A phenylalanine on one strand of the target, a PilT domain-containing protein from Moraxella, marked a site that offered both backbone for strand pairing and nonpolar side chains for packing. A 65-residue minibinder of three helices and one strand was varied against this site, each variant being compared with the incumbent, the best design so far. All structures and effects on binding were computed rather than measured, and may be mistaken.

Target sequence: MRTRWFGSGHSKIVCQKIALQTIIGPYNQIFVSPINLWEMSIKYHKGKWDETKLVIRDFEKLVQVNEFEVMPIKLQHARLAGQFQESHADPFDRMLVAQAMSENLTLISKDSKLTKFNINLLW

Starting binder: SLRERYMKKLGLTKEEFEQLFKEREKRIEIIKKNGPIPGFIISTDVSDIFMFLYILWKEREKKKQ

The predicted pose of the binder on its target:
């Protein structure tokens, strides 16, 4: 069902609201990854996401106040991310997919191409 | 303002913003009492949501003052 909405003609606003409701909802366990912070930091350093400086600076506190958990990068995540046969070149995406797959988590992502890794994707 | 910009980016009305703010406050309390249920990991491609969470946090800080 969710893959039908991914990258489709369905409104981006509706998909963003579903993802937002899932993340903010009171019963869901939400993980963030060190990969999130690393990728944001690189893009900010390259002059792209000016406002993300605030998120980058205060990331640990942001995680704490939302009762999120950090999913550390494990050796098995790194091994799996390096071994995917799929041709997706983005190493950040590969690591996030590996974490989601290894830990049996649903990945919240607007990138429909990640469905090719046979993971659960929410958008 | 930054709040107004991201409300527009996310397609949120003022009423929807206030409801999400309430839901976030409820989440914090419930998770502290009951613990989380296994679920989700966030991709970086939704960085607007991280920024929105930052905005919600700062709105809470204003209301505490």

## Step 1: Tyr6Asn and Ile28Trp

In the presence of Tyr6Asn and Ile28Trp, predicted binding appeared unaffected, and the starting design stayed. In binder helix 1, Asn6 lost the tyrosine's marginal contact with target Glu51. In helix 2, Trp28 merely grazed the surface near target Val65, as isoleucine had, so its bulk apparently went unused.

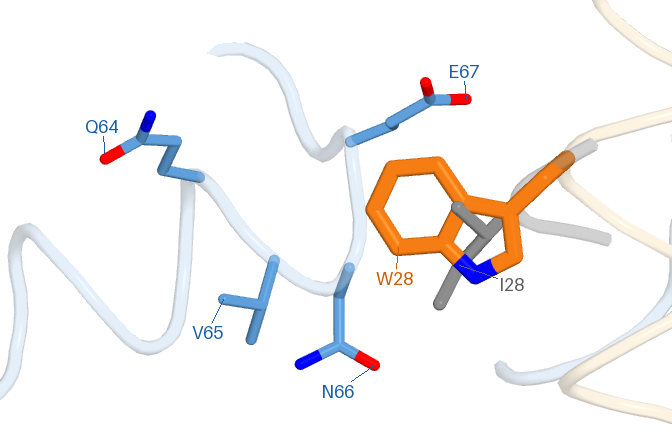
Ile28Trp is shown beside target Val65, Asn66 and Glu67, with the old side chain gray, the new one orange and target residues blue. Throughout, dashed lines are the polar contacts of just the one model drawn; some don't hold up in repeat predictions, and the text doesn't count them.

## Step 2: Ile42Trp and Leu53Val

Ile42Trp with Leu53Val probably left the modelled binding just as tight, and neither was kept. On the binder's strand, Trp42 preserved the backbone pairing with target Phe31 and reached target Val32 and Phe68. In helix 3, the shorter Val53 lost target Ile23 and Ile24. Gain and loss may have cancelled.

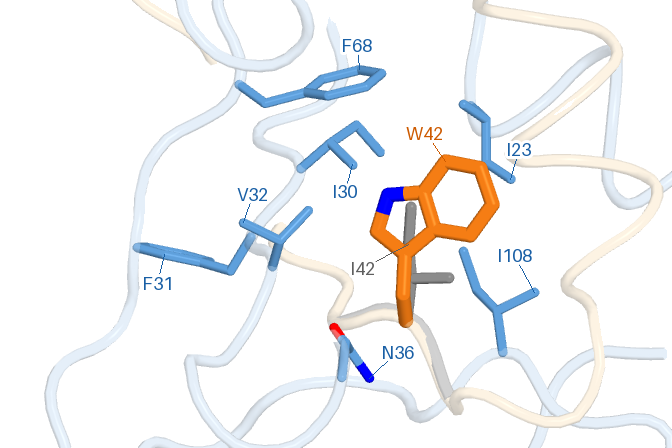
Ile42Trp is shown among target Ile23, Ile30, Val32 and Phe68.

## Step 3: Arg24Tyr and Leu53Ala

The prediction for Arg24Tyr with Leu53Ala was no real difference, so the incumbent stood. Tyr24 in helix 2 retained a hydrogen bond to target Asn66 and added packing against target Ile24, perhaps compensating for Ala53, which no longer reached target Ile23 or Ile24.

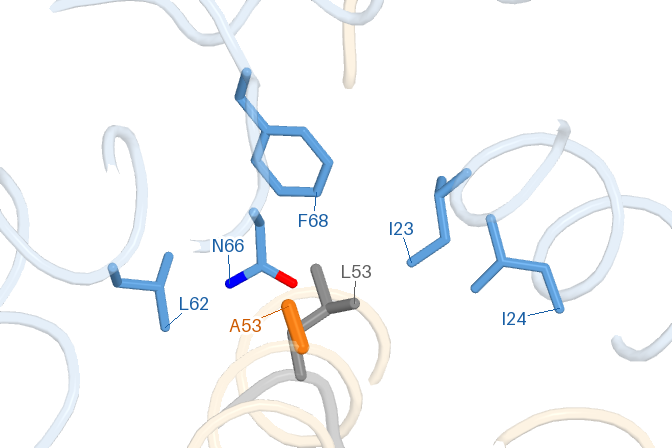
Leu53Ala is shown with target Ile23, Ile24 and Phe68.

## Step 4: Ile28Val

With Ile28Val, binding was expected to be comparable, and the substitution was dropped. Valine rested against target Glu67, which isoleucine had only brushed. Having accepted both larger and smaller residues, this position seemed peripheral.

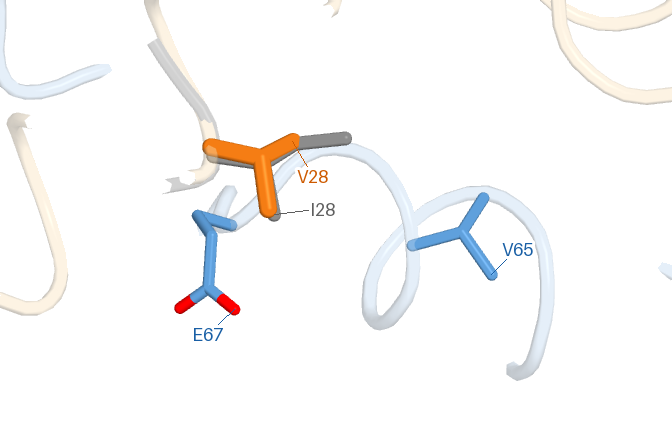
Ile28Val is shown beside target Val65 and Glu67.

## Step 5: Pro36Gly

The Pro36Gly variant was predicted to bind far more tightly and became the incumbent. In the loop before the binder's strand, proline had packed against target Gln29, whereas glycine only skimmed target Tyr27, Asn28 and Gln29. Elsewhere, binder Phe52 gained target Ile24, and binder Thr44 traded hydrogen bonds for packing against target Ile35. These contacts did not explain so large a gain. Glycine permits backbone angles that proline forbids, and may have let the loop and strand settle with less strain.

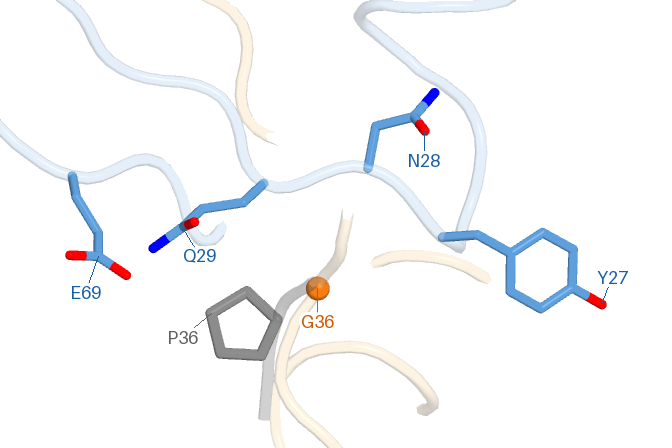
Pro36Gly is shown beside target Tyr27, Asn28 and Gln29.

## Step 6: Ile42Glu and Met51Arg

With Ile42Glu and Met51Arg present, predicted binding appeared greatly diminished, and both were discarded. Binder residue 42 lost its packing against target Ile23 and Ile30 and its pairing with target Phe31, and lay instead near target Glu39 and Asp93. Lost nonpolar contact and repulsion between carboxylates were plausible causes. Arg51 in helix 3, which exchanged target Val55 for Thr52, may also have contributed.

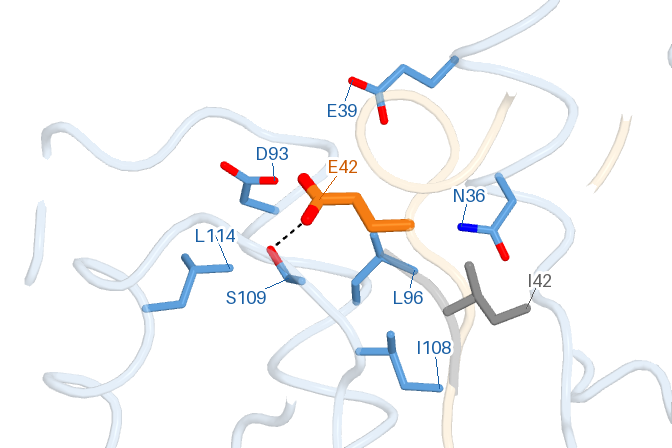
Ile42Glu is shown with target Glu39, Asp93, Leu96 and Ser109.

## Step 7: Lys32His

Lys32His probably left computed affinity where it was, and was not adopted. Histidine in helix 2 kept the lysine's packing against target Glu67 and added a hydrogen bond to it. Such bonds often yield little because they replace bonds to water.

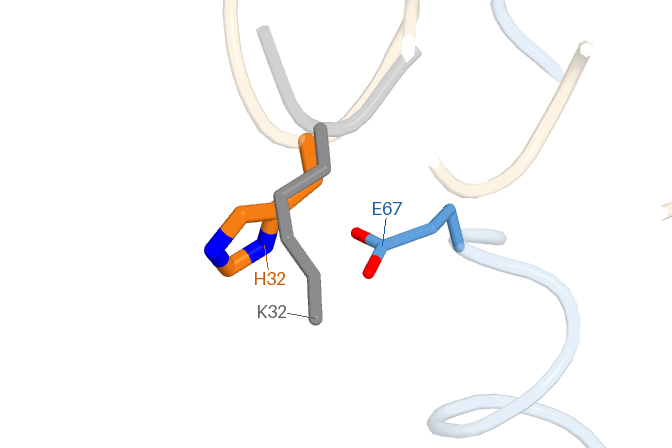
Lys32His is shown beside target Glu67.

## Step 8: Ile31Leu and Phe40Gly

For Ile31Leu with Phe40Gly, the calculation suggested no real change in affinity, and the incumbent remained. Leu31 in helix 2 touched the same target residues as isoleucine: Pro26, Tyr27 and Glu67. Gly40 lost all the ring's packing, including that against target Thr22, Ile30 and Ile108, but stayed paired with target Gln29 and Phe31. At this strand position, backbone seemed to matter more than side chain.

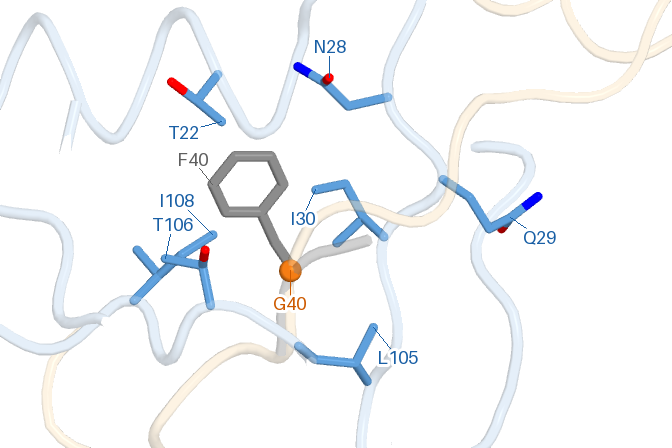
Phe40Gly is shown among target Thr22, Ile30, Thr106 and Ile108.

## Step 9: Arg27Ala and Phe50Glu

Once Arg27Ala and Phe50Glu were made, binding was expected to be far poorer, and the pair was rejected. No reliable bound structure emerged, leaving only the old contacts as evidence. Arg27 in helix 2 had hydrogen-bonded to the backbone of target Gly25, Asn28, Asn66 and Glu67. Phe50 in helix 3 had occupied a largely nonpolar pocket lined by target Val32, Met40 and Phe59, a poor setting for a charge. Either loss could have been decisive.

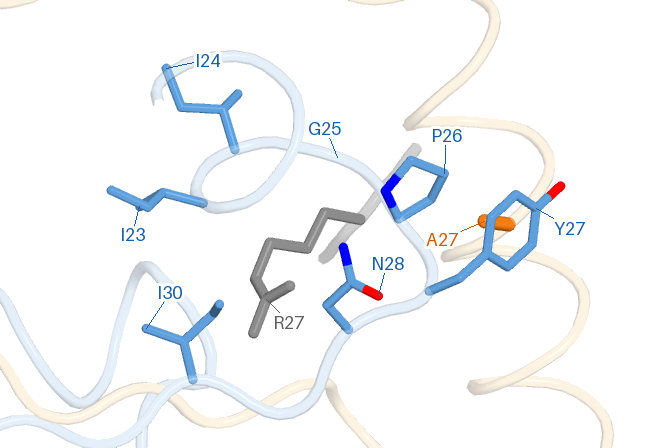
Arg27Ala is shown near target Gly25, Pro26 and Asn28, with the variant laid onto the earlier design's pose.

## Step 10: Ile31Ala

The Ile31Ala variant bound less tightly than the incumbent in the model and was set aside. Alanine lost the packing against target Pro26, Tyr27 and Glu67, and binder Ile37 lost its backbone bond to target Tyr27. Since leucine had been tolerated, the position seemed to need a nonpolar side chain of sufficient reach.

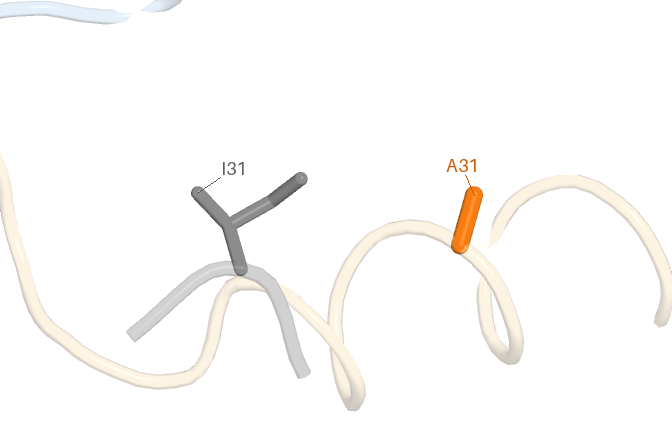
Ile31Ala is shown with the old binder laid onto the new pose and no target residue close enough to draw.

## Step 11: Leu10Ala

In the presence of Leu10Ala, predicted binding fell sharply, so leucine was retained. In helix 1 it had packed against target Gln16, whereas alanine made no lasting contact. Binder Tyr6 and Gly11 also lost their hydrogen bonds to target Glu51 and Lys17, respectively, suggesting that the leucine helped position this whole segment.

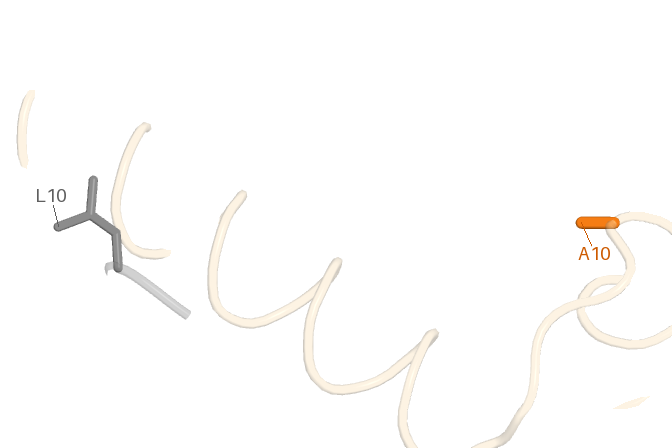
Leu10Ala is shown with the old binder superimposed on the new pose and no target residue within drawing range.

## Step 12: Phe40Arg and Leu53Ala

Phe40Arg with Leu53Ala probably weakened the modelled binding, and neither was carried forward. Binder Arg40 left the phenylalanine's site for target Leu105 and paired with target Thr106 instead of Gln29 and Phe31. Binder Ala53 kept only target Phe68. Because Ala53 and Gly40 had each been tolerated in other pairs, disturbed strand pairing seemed a likelier cause than lost bulk.

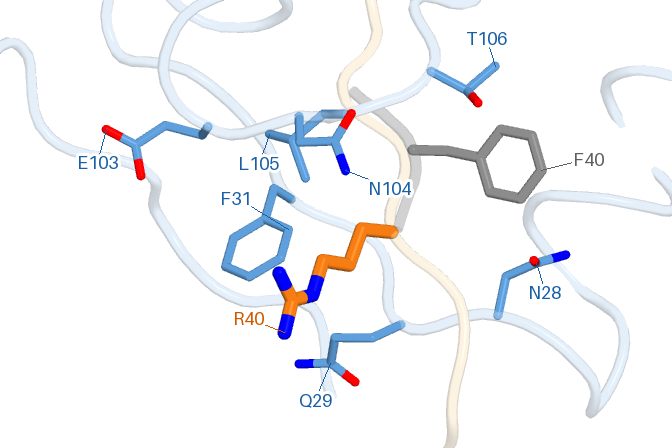
Phe40Arg is shown with target Gln29, Phe31, Leu105 and Thr106.

## Step 13: Ile41Phe and Phe50Trp

The prediction for Ile41Phe with Phe50Trp was a gain in affinity, and both joined Gly36 in the new incumbent. On the binder's strand, Phe41 kept its backbone bonds and its contacts with target Phe31, Met71, Leu96 and Leu107, while adding target Val32 and Ser33. Binder Trp50 stayed in its pocket, exchanging target Leu62 for Val55. Larger aromatic groups may have filled both sites more fully, although their contributions could not be separated.

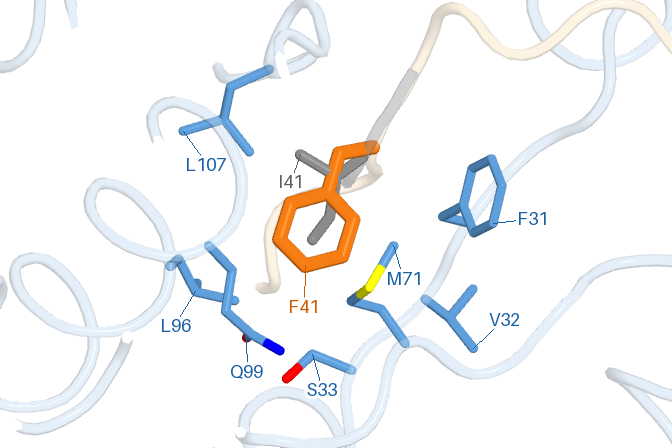
Ile41Phe is shown among target Phe31, Val32, Ser33, Met71 and Leu107.

## Step 14: Phe41Ile and Ser47Lys

With Phe41Ile and Ser47Lys, binding was expected to be poorer, and the incumbent held. Restoring isoleucine gave up target Val32, Ser33, Met71 and Leu96, while Lys47 in helix 3 lay against target Trp49, as serine had. This supported a role for the ring at binder position 41 without excluding a penalty from lysine.

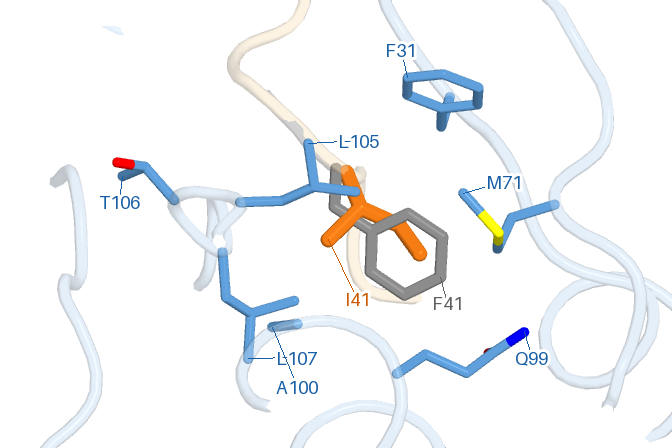
Phe41Ile is shown with target Phe31, Met71, Leu105 and Leu107.

## Step 15: Ile30Val and Ile42Phe

The variant carrying Ile30Val and Ile42Phe was computed to bind less tightly and was not kept. Val30 in helix 2 held target Pro26 but lost Tyr27. Binder Phe42 added target Val32, as the tolerated tryptophan had, so size alone was an unlikely problem there. The shortened residue 30 was a plausible but unproven cause.

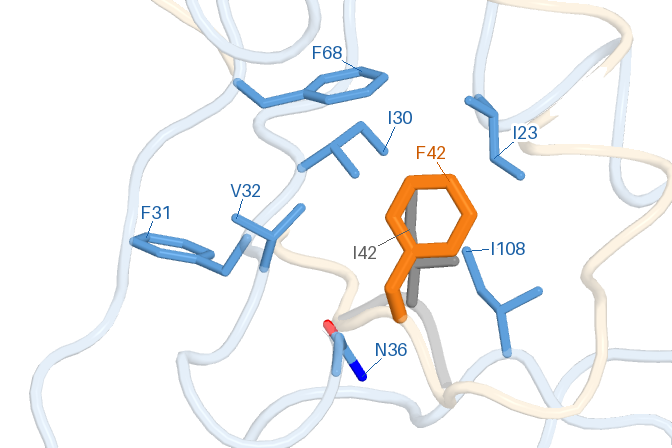
Ile42Phe is shown among target Ile23, Ile30, Val32 and Phe68.

## Step 16: Ile37Glu

With Ile37Glu present, predicted binding appeared unchanged, and isoleucine stayed. This loop residue kept its backbone bond to target Tyr27 and lost that to target Gln29, which paired with binder Pro38 and Phe40 instead. Contact through the backbone probably made the side chain unimportant.

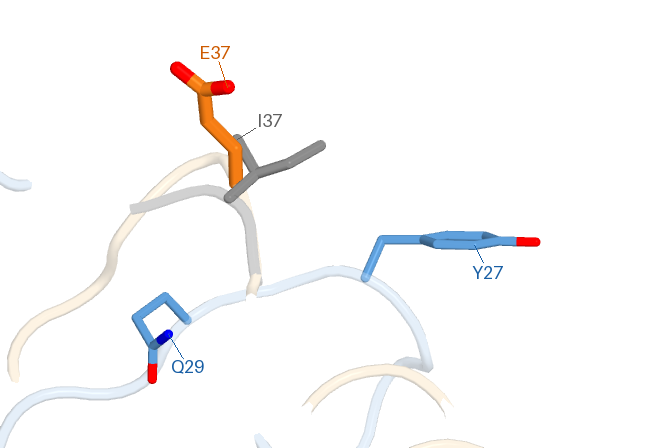
Ile37Glu is shown beside target Tyr27 and Gln29.

## Step 17: Gly36Pro and Trp50Phe

Gly36Pro with Trp50Phe probably left binding far weaker in the model, and both were rejected. Binder Gly36 had skimmed target Tyr27 through Gln29, and binder Trp50 had lain between target Met40 and Phe59, but the variant could not be placed reliably. Step 5 pointed toward proline as the cause. Yet the starting design had carried both restored residues, so their effect may have depended on binder Phe41.

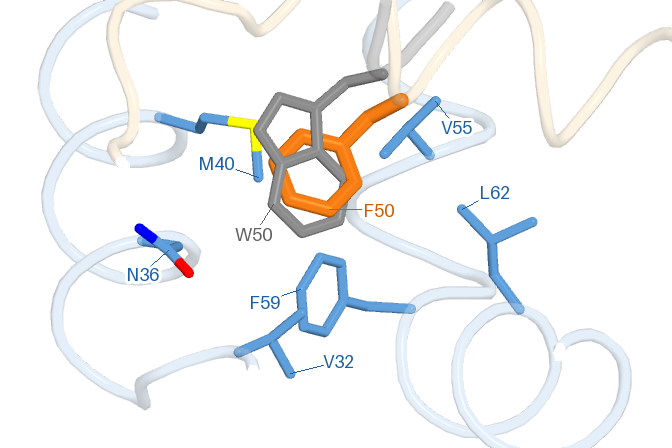
Trp50Phe is shown with target Val32, Met40, Val55 and Phe59.

## The resulting design

The best design came from step 13. It carried Pro36Gly, Ile41Phe and Phe50Trp, and was predicted to bind far better than the start, with a confidently modelled interface.

Final binder: SLRERYMKKLGLTKEEFEQLFKEREKRIEIIKKNGGIPGFFISTDVSDIWMFLYILWKEREKKKQ

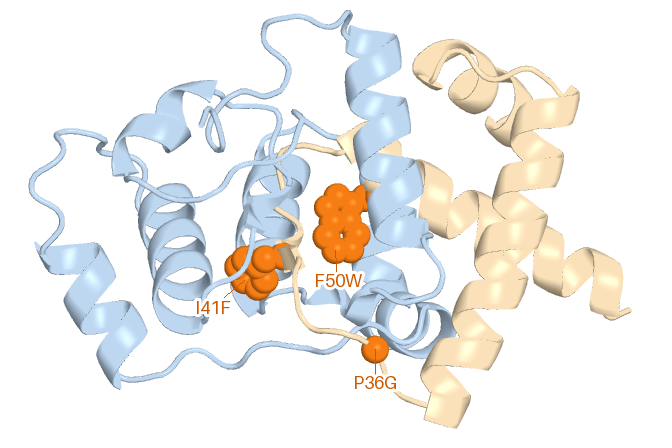
The whole complex is shown with the target pale blue, the binder pale orange and side chains differing from the start as orange spheres.

The predictions favored a binder strand paired with target Phe31 on one side and target Thr106 and Ile108 on the other, preceded by a loop with glycine at 36. On the binder, they favored Phe41 and Trp50 together in the nonpolar pockets, a hydrophobic residue such as isoleucine at 42, and full-sized aliphatic side chains at 10, 31 and perhaps 30. Arg27 seemed worth keeping for its bonds to the target backbone, while binder positions 24, 28, 32 and 37 tolerated the changes tried. The predictions argued against proline at 36 and alanine at 10 or 31, and, on the weaker evidence of paired substitutions, against charged residues at 40, 42 and 50.